The antibody covers a largely helical, aromatic-rich surface of its target, a DUF1450 domain-containing protein from Thermoprotei, and reaches a neighbouring loop. Structures and effects on binding are all computational judgments, based on how a structure prediction model rates the interface.

Target: MKIKILCSDKYWCYTLSSWVYEVKDLIESEFSDDVEVFEETCSDCEDTQLYINGELVLIGIPSEEGYLLEIIRKYLRSRGTT

Starting antibody Fv, numbered sequentially along each chain: VH: QVQLVQSGAEVKKPGSSVKVSCKASGYNFEVHMMHWVRQAPGQGLEWMGWIYPKDDGTQYNEKFKGRVTITADKSTSTAYMELSSLRSEDTAVYYCARGGRIFSYWGQGTTVTVSS VL: DIQMTQSPSSLSASVGDRVTITCKASQNINKYLAWYQQKPGKAPKSLISSATRLNSGVPSRFSGSGSGTDFTLTISSLQPEDFATYFCQQDYGKAFTFGQGTKVEIK

Modelled complex:
Amino acid sequence: MKIKILCSDKYWCYTLSSWVYEVKDLIESEFSDDVEVFEETCSDCEDTQLYINGELVLIGIPSEEGYLLEIIRKYLRSRGTT
Amino acid sequence: QVQLVQSGAEVKKPGSSVKVSCKASGYNFEVHMMHWVRQAPGQGLEWMGWIYPKDDGTQYNEKFKGRVTITADKSTSTAYMELSSLRSEDTAVYYCARGGRIFSYWGQGTTVTVSS
Amino acid sequence: DIQMTQSPSSLSASVGDRVTITCKASQNINKYLAWYQQKPGKAPKSLISSATRLNSGVPSRFSGSGSGTDFTLTISSLQPEDFATYFCQQDYGKAFTFGQGTKVEIK
Repeated sequence: MKIKILCSDKYWCYTLSSWVYEVKDLIESEFSDDVEVFEETCSDCEDTQLYINGELVLIGIPSEEGYLLEIIRKYLRSRGTT
Repeated sequence: QVQLVQSGAEVKKPGSSVKVSCKASGYNFEVHMMHWVRQAPGQGLEWMGWIYPKDDGTQYNEKFKGRVTITADKSTSTAYMELSSLRSEDTAVYYCARGGRIFSYWGQGTTVTVSS
Repeated sequence: DIQMTQSPSSLSASVGDRVTITCKASQNINKYLAWYQQKPGKAPKSLISSATRLNSGVPSRFSGSGSGTDFTLTISSLQPEDFATYFCQQDYGKAFTFGQGTKVEIK
């Protein structure tokens, strides 16, 4: 799967990116899929955003790393059941 | 087993420079921000800046503008903080810390003493 | 820069006491506040993130509350190992700032 981080600001972008990398191995193992992570700059975006396979999953930054993991899990599980 | 190991204590003269190292292990060094924080004797914590090793992006506390340089060597997983034009008030323990928003992992600290 | 002001600067307490430490931000920081514990000669240890979330391995007698500008760390029943200095830290702005610290001493 492809995780894209659309970056409005370097600090928030680097924060979200580091959290994605913290959970990358867990997501790869749990969902049996390779995770490719890449960042793209968006100078006219108000918020940093996270996409999975081109689909918008998150606007802004969650309060902590563990919350990001749950957001990704819920998204991936919902698609696996449909 | 995130581990941050800093270089040893230093004694410096006013007007000189110091460069403190922080060797990281147990995680992917280049995709996590590294912060530097100092603590003067009997004082609180003071954030100095961060680096993102993947692209060498930095931000510094304006208090240290022009005196602090934070760098990273991805090949050795080591971050560096250099403070120039040292003054007696720069006497402190200097910490590296890994974190995006909270500092969950800290180095052991490096004591820098500036005395004439 | 966002100023963080702690109260009190120090306090004396006995084992079993309820201890309350406050932290005020100079502007609205939402819930982007952390609490740290530091013992002499040691690096700080993170206790609470996002104002209220207890970090893994931290005893349940620690709790955090507040949002906006006013935040509180509470120790419900002080233990011998809790005598330390406590710091708040904001991570809302681009420049991180810490409170000046609150020293909790044995009475």

At the outset, heavy-chain CDR-H1 and CDR-H2 lie against the target's helical Y11, Y14, S18, Y21 and E22, while CDR-H3 reaches W12, T15 and W19. The light chain meets target Y11 and the loop at S63 and E64. Each trial is compared with the baseline, the best design so far.

## Moving an arginine

What happens with heavy-chain V31F + R98T and light-chain S50R? The design ranks worse. Originally, V31 rests against target Y21, R98 forms a salt bridge with target E22, and S50 hydrogen-bonds to the target's S63 backbone. Lost charge pairing or added bulk could be responsible, but the variant cannot be placed reliably.

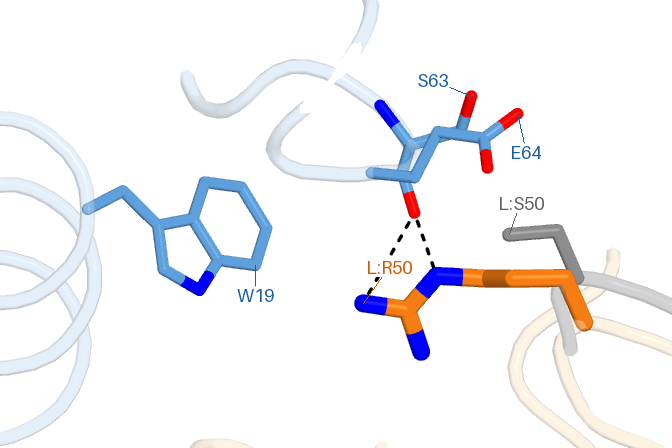
Light-chain S50R near target W19, S63 and E64, with the old side chain gray, the new one orange and target residues blue. In every panel, a dashed line is a polar contact in that particular model; the description keeps to bonds found in a majority of the models.

## Trading rings for smaller groups

How does heavy-chain Y52T with light-chain K31D + F96L fare? Computed binding drops sharply, and the pose becomes uncertain. In the baseline, Y52 lies against target Y14 and hydrogen-bonds to target S17, F96 meets target Y11, and K31 has no steady partner. Threonine probably cannot replace the tyrosine ring's reach.

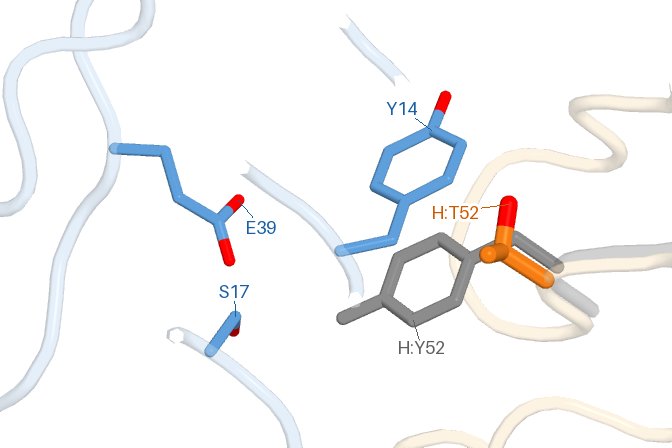
Heavy-chain Y52T, overlaid on the earlier pose, near target Y14, S17 and E39.

## Relocating an acid

And heavy-chain M33E + D55F with light-chain S49G? The antibody is far less likely to bind, by the model, and has no dependable placement. Baseline M33 nestles against target Y11 and Y14, D55 hydrogen-bonds to Y14, and framework S49 only grazes target E64. Glutamate may be costly to bury among rings, and phenylalanine cannot supply aspartate's hydrogen bond.

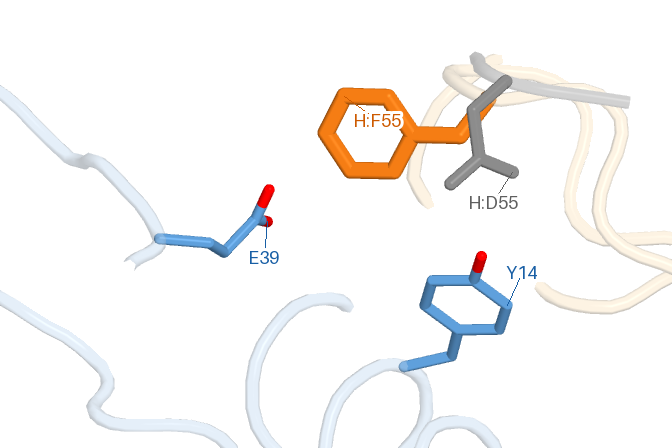
Heavy-chain D55F, overlaid on the earlier pose, near target Y14 and E39.

## CDR-H1 and CDR-L3

What about heavy-chain H32Y with light-chain A95T + F96N? This is predicted to destabilize the complex greatly. Baseline H32 sits against target S18 and E22, hydrogen-bonding to the latter, and the longer tyrosine may not fit. F96N also removes a ring beside target Y11, while A95 has no regular contact. The new pose is too uncertain to separate these effects.

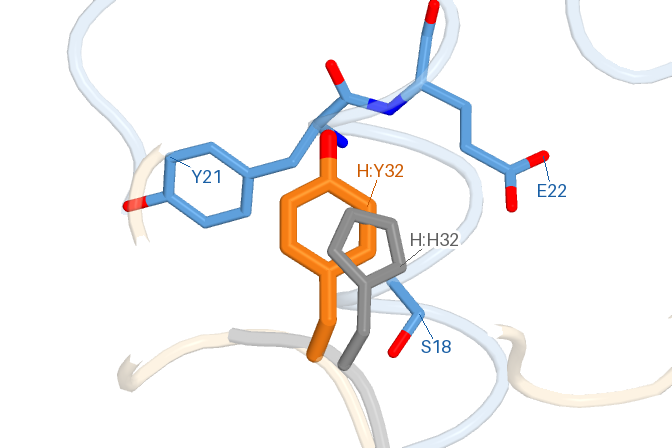
Heavy-chain H32Y near target S18, Y21 and E22.

## A glycine in CDR-H3

Where does heavy-chain R101G with light-chain Y32F + A95V leave us? Computed binding goes up, and all three mutations enter the baseline. R101 lies across target W12, T15, W19 and S63, whereas glycine only skims the surface. Light-chain 32 goes from brushing target I61 to lying against W12; position 95 remains without a steady partner.

Heavy-chain G100 switches its backbone hydrogen bond from target Y11 to W19, and light-chain D91 gains one to Y11. Removing a bulky cation plausibly lets the loops settle around these rings, though no mutation is tested alone.

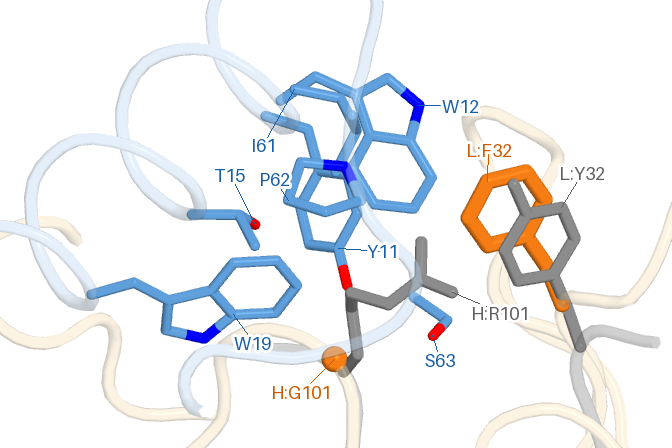
Heavy-chain R101G and light-chain Y32F near target Y11, W12, T15, W19 and S63.

## A histidine in CDR-L3

What does light-chain D91H + G93S do? It ranks worse. D91 touches and hydrogen-bonds to target Y11, but histidine bonds to the target's S63 backbone instead. Position 93 has no lasting contact either way. Trading away the Y11 contact may be costly in this setting.

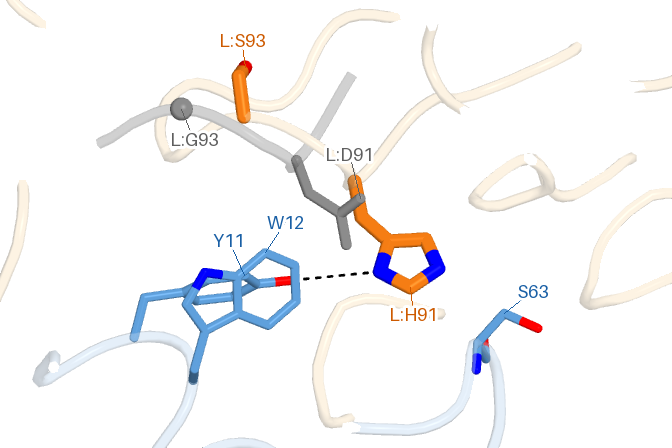
Light-chain D91H + G93S near target Y11, W12 and S63.

## Exchanging heavy-chain charges

How is heavy-chain D55R + R98Q received? Computed binding falls steeply, leaving no trustworthy pose. R98 only brushes target E22 in this baseline, so suspicion falls on D55, whose short carboxylate hydrogen-bonds to target Y14. A long, positive arginine is unlikely to reproduce that geometry.

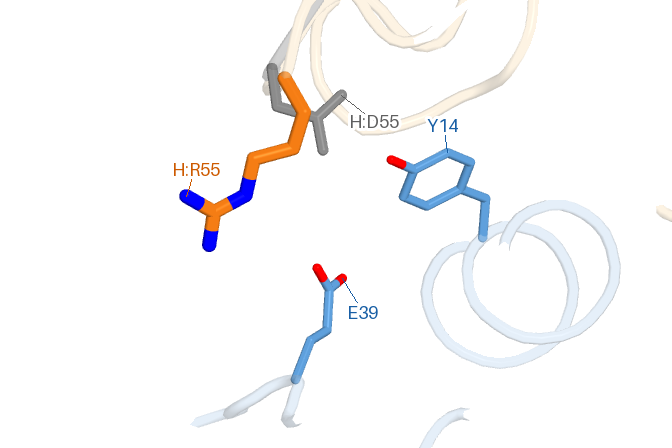
Heavy-chain D55R, overlaid on the earlier pose, near target Y14 and E39.

## Two branched side chains

What follows from heavy-chain Y52V + G100T? The design ranks far worse and cannot be positioned with confidence. Valine removes the ring lying against target Y14. Threonine adds a branch where G100's backbone approaches target W19 closely enough to hydrogen-bond, so crowding may compound the loss.

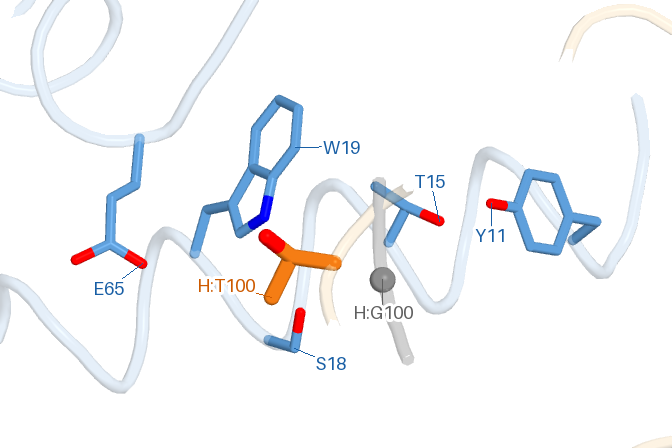
Heavy-chain G100T, overlaid on the earlier pose, near target Y11, T15, S18 and W19.

## Glycine, asparagine and serine

Does heavy-chain D56G with light-chain K31N + G93S matter? By the model, it makes binding less likely. None of the original residues holds a steady contact, and among the replacements only N31 grazes the target, at S63. Light-chain D91 loses its hydrogen bond to target Y11, but the contacts offer little firm explanation.

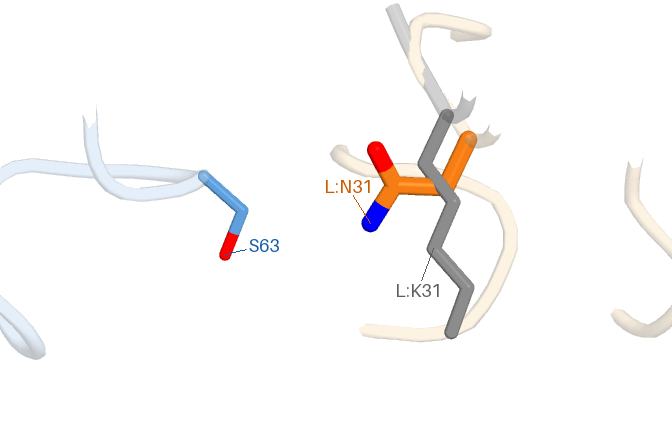
Light-chain K31N near target S63.

## CDR-H3 and the light chain

How about heavy-chain G100S with light-chain S49R + Y92F? The combination is predicted to destabilize the complex. S100 touches target T15 and W19 and hydrogen-bonds to S18, replacing glycine's backbone bond to W19. Light-chain 49 and 92, previously unengaged, now skim target E64/E65 and W12, respectively. The pose shifts, suggesting that the added contacts come at the expense of overall fit.

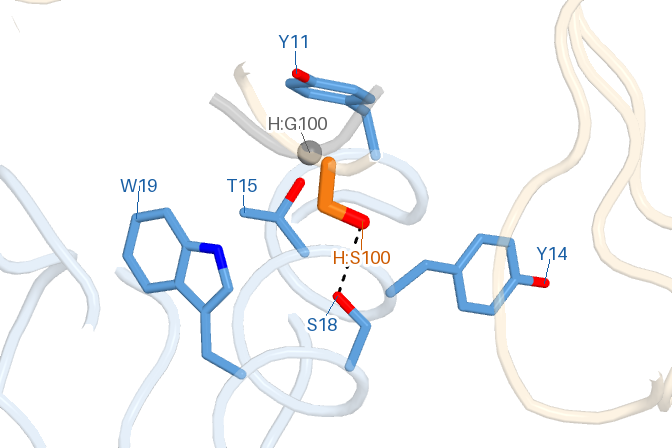
Heavy-chain G100S near target T15, S18 and W19.

## Reworking CDR-H2

What is the effect of heavy-chain W50I + K54N + D55A? Binding becomes much less likely, by the model, and the placement is unresolved. Baseline W50 spans target Y11 and Y14, D55 hydrogen-bonds to Y14, and K54 lightly touches target Y21 and E39. Losing both a broad ring and a polar partner probably leaves Y14 poorly held.

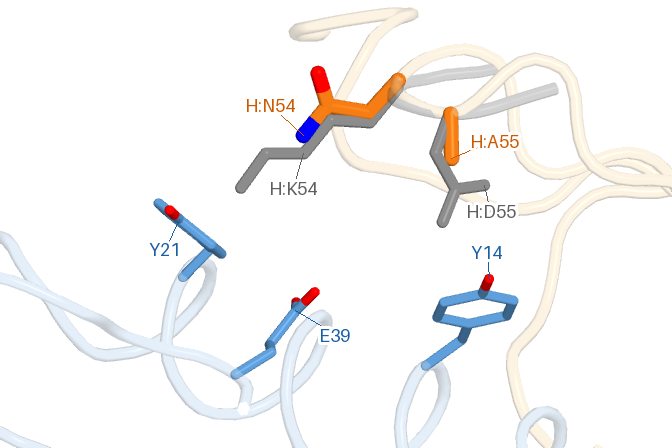
Heavy-chain K54N + D55A, overlaid on the earlier pose, near target Y14, Y21 and E39.

## Three changes in CDR-L3

Where does light-chain D91H + Y92F + F96N land? It ranks about the same, so the baseline stands. This time H91 keeps a hydrogen bond to target Y11, through backbone, and meets target W19. F92 grazes Y11 and W12, while N96 retains little of phenylalanine's contact with Y11. Heavy-chain H32 loses its bond to target E22 as heavy-chain M33 gains one to S18. Gains and losses appear to cancel.

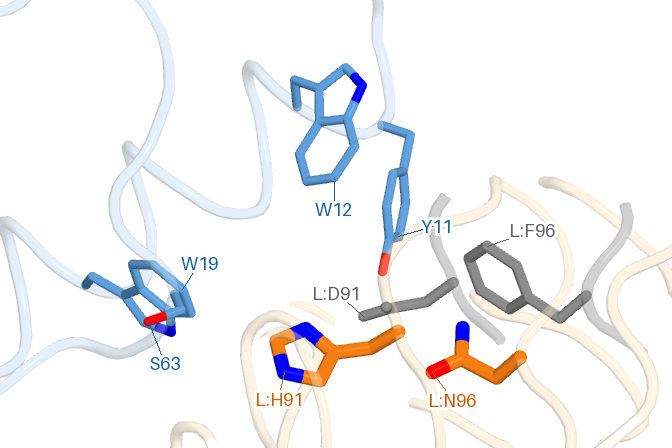
Light-chain D91H + F96N near target Y11, W12, W19 and S63.

## A change in each CDR2

What of heavy-chain Y52N + G57P with light-chain S50E? Computed binding goes down a long way, and no reliable pose emerges. Y52's ring against target Y14 is again removed, and proline constrains a glycine that brushes Y14. Glutamate replaces the serine bonded to the target's S63 backbone and might be repelled by target E64.

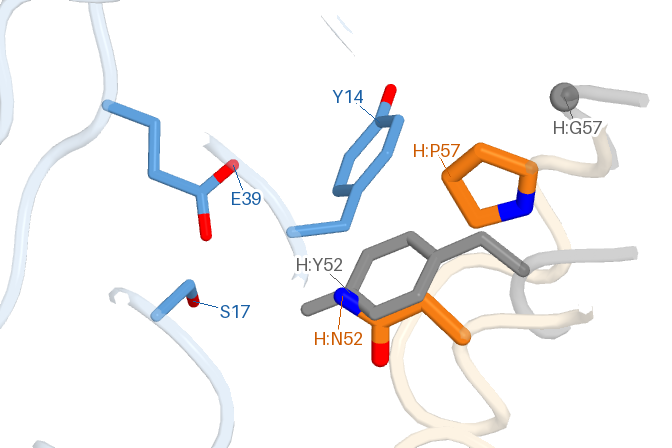
Heavy-chain Y52N + G57P near target Y14, S17 and E39.

## Two polar replacements

How does heavy-chain G100S pair with light-chain F96N? The result ranks worse. Serine keeps the backbone bond to target W19, adds one to S18 and touches T15. However, N96 only skims target Y11, where phenylalanine sits snugly, and light-chain D91 loses its bond there. F96N also appears in a neutral trial, whereas every replacement of G100 accompanies a decline, hinting that glycine suits this spot.

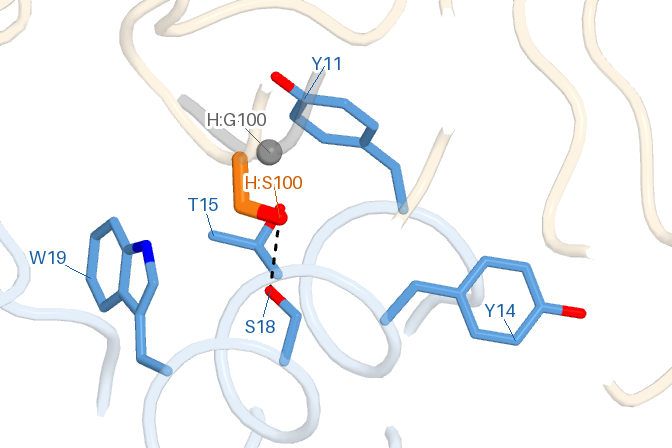
Heavy-chain G100S near target T15, S18 and W19.

## Around CDR-L2

What changes with light-chain S49A + S50K + R53H? Computed binding holds roughly level, and the baseline stays. K50 still touches target S63 but moves the backbone hydrogen bond to target I61. H53 exchanges arginine's salt bridge with target E64 for contact with S63, which A49 also grazes. This loop seems to accept alternative partners.

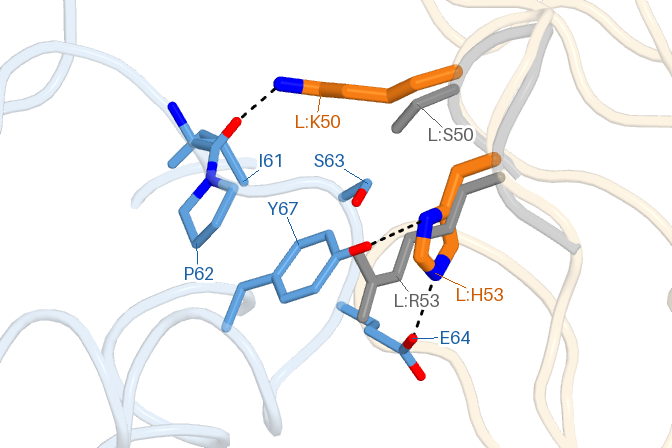
Light-chain S50K + R53H near target I61, S63 and E64, with the old binder overlaid on the new pose.

## Shifting a glycine

What comes of light-chain G93S + K94G? This is predicted to stabilize the complex, and both mutations are carried forward. The two positions go from no steady contact to brushing target Y11. Light-chain F32 gains contact with target I61, P62 and S63, although light-chain D91 loses a hydrogen bond to Y11. G93S also appears in two declines, so the benefit may come from K94G or the pairing, perhaps by letting the light chain sit closer.

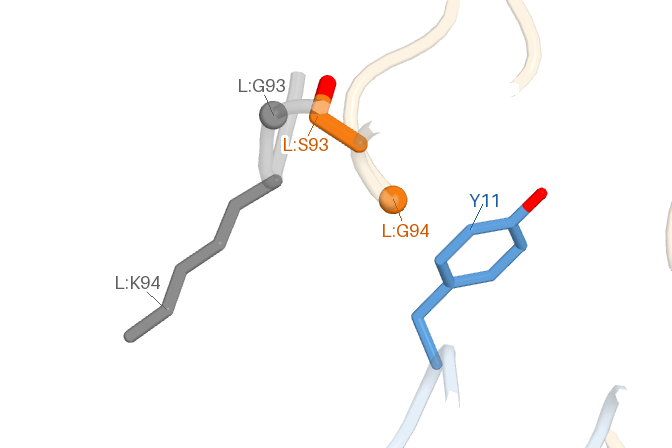
Light-chain G93S + K94G near target Y11.

## Reshaping CDR-L3

And light-chain Y92I + S93R + G94I? The model finds this less likely to bind. Baseline Y92 now lies against target W12 and forms a backbone hydrogen bond with it; isoleucine keeps only the bond. R93 and I94 lose the light touch on target Y11, and light-chain F32 leaves target P62 and S63. Bulk at 93 and 94 may undo the close approach.

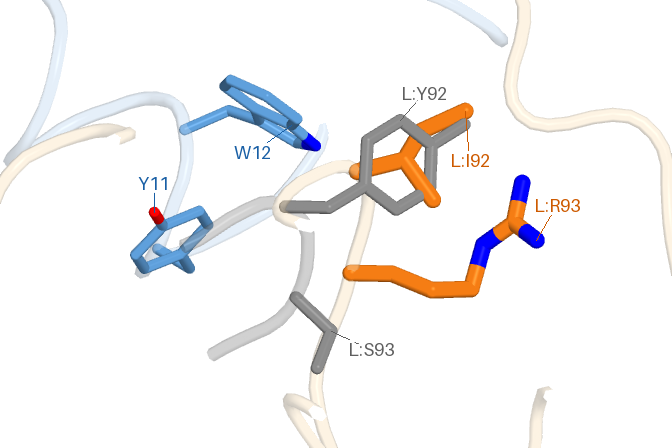
Light-chain Y92I + S93R near target Y11 and W12.

## Alanine, proline and leucine

How does heavy-chain I102A with light-chain S50P + F96L turn out? It ranks better, and all three mutations are kept. P50 stays against target S63, giving up serine's hydrogen bond and its contact with target E64. L96 still meets target Y11, and position 102 has no steady contact before or after. Light-chain D91 regains its side-chain bond to Y11 and touches target W12. Smaller neighbours may permit this, but the credit is shared.

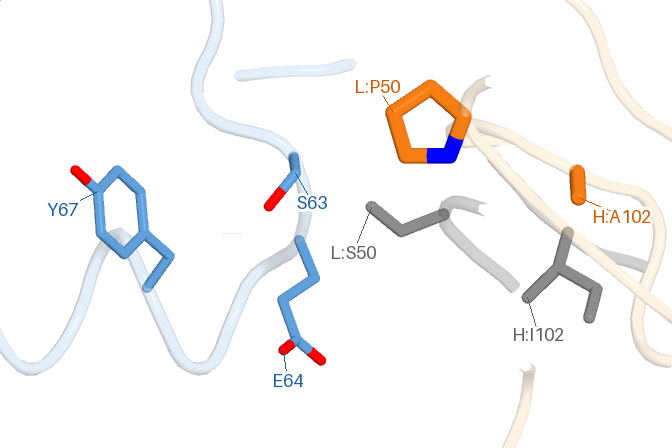
Light-chain S50P and heavy-chain I102A near target S63, E64 and Y67.

## The design and its target

The overall best carries heavy-chain R101G + I102A and light-chain Y32F + S50P + G93S + K94G + A95V + F96L. It ranks far better than the start, with moderate confidence in its predicted interface.

Final design: VH: QVQLVQSGAEVKKPGSSVKVSCKASGYNFEVHMMHWVRQAPGQGLEWMGWIYPKDDGTQYNEKFKGRVTITADKSTSTAYMELSSLRSEDTAVYYCARGGGAFSYWGQGTTVTVSS VL: DIQMTQSPSSLSASVGDRVTITCKASQNINKFLAWYQQKPGKAPKSLISPATRLNSGVPSRFSGSGSGTDFTLTISSLQPEDFATYFCQQDYSGVLTFGQGTKVEIK

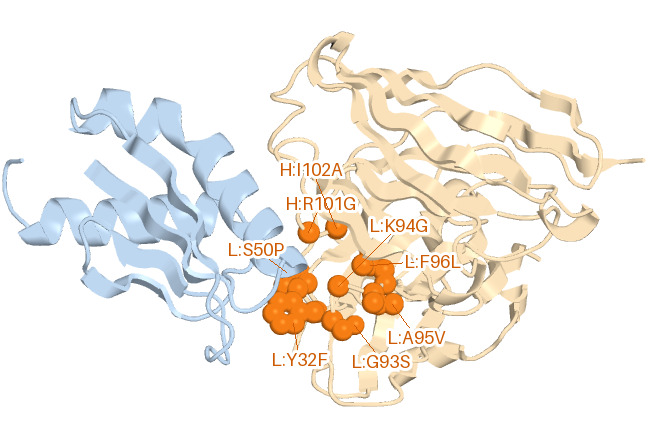
The final complex, target pale blue and binder pale orange, with side chains that differ from the start as orange spheres.

The predictions favor surrounding target Y11 and Y14 with heavy-chain M33, the rings of W50 and Y52, and the short hydrogen-bonding D55. Heavy-chain H32 supplies a compact polar partner for target E22. Every trial altering these residues ranks far worse, though always alongside other mutations. Near target T15 and W19, the favored heavy chain has glycines at 100 and 101.

On the light chain, the predictions favor aromatics at 32 and 92 near target W12, aspartate at 91 and a hydrophobic residue at 96 against target Y11, and small residues at 93 and 94. Light-chain P50 and R53 meet the more permissive target loop at S63 and E64. They argue against stripping rings from around target Y14, putting a charge at heavy-chain 33, or adding bulk to CDR-H3 position 100 and the tip of CDR-L3.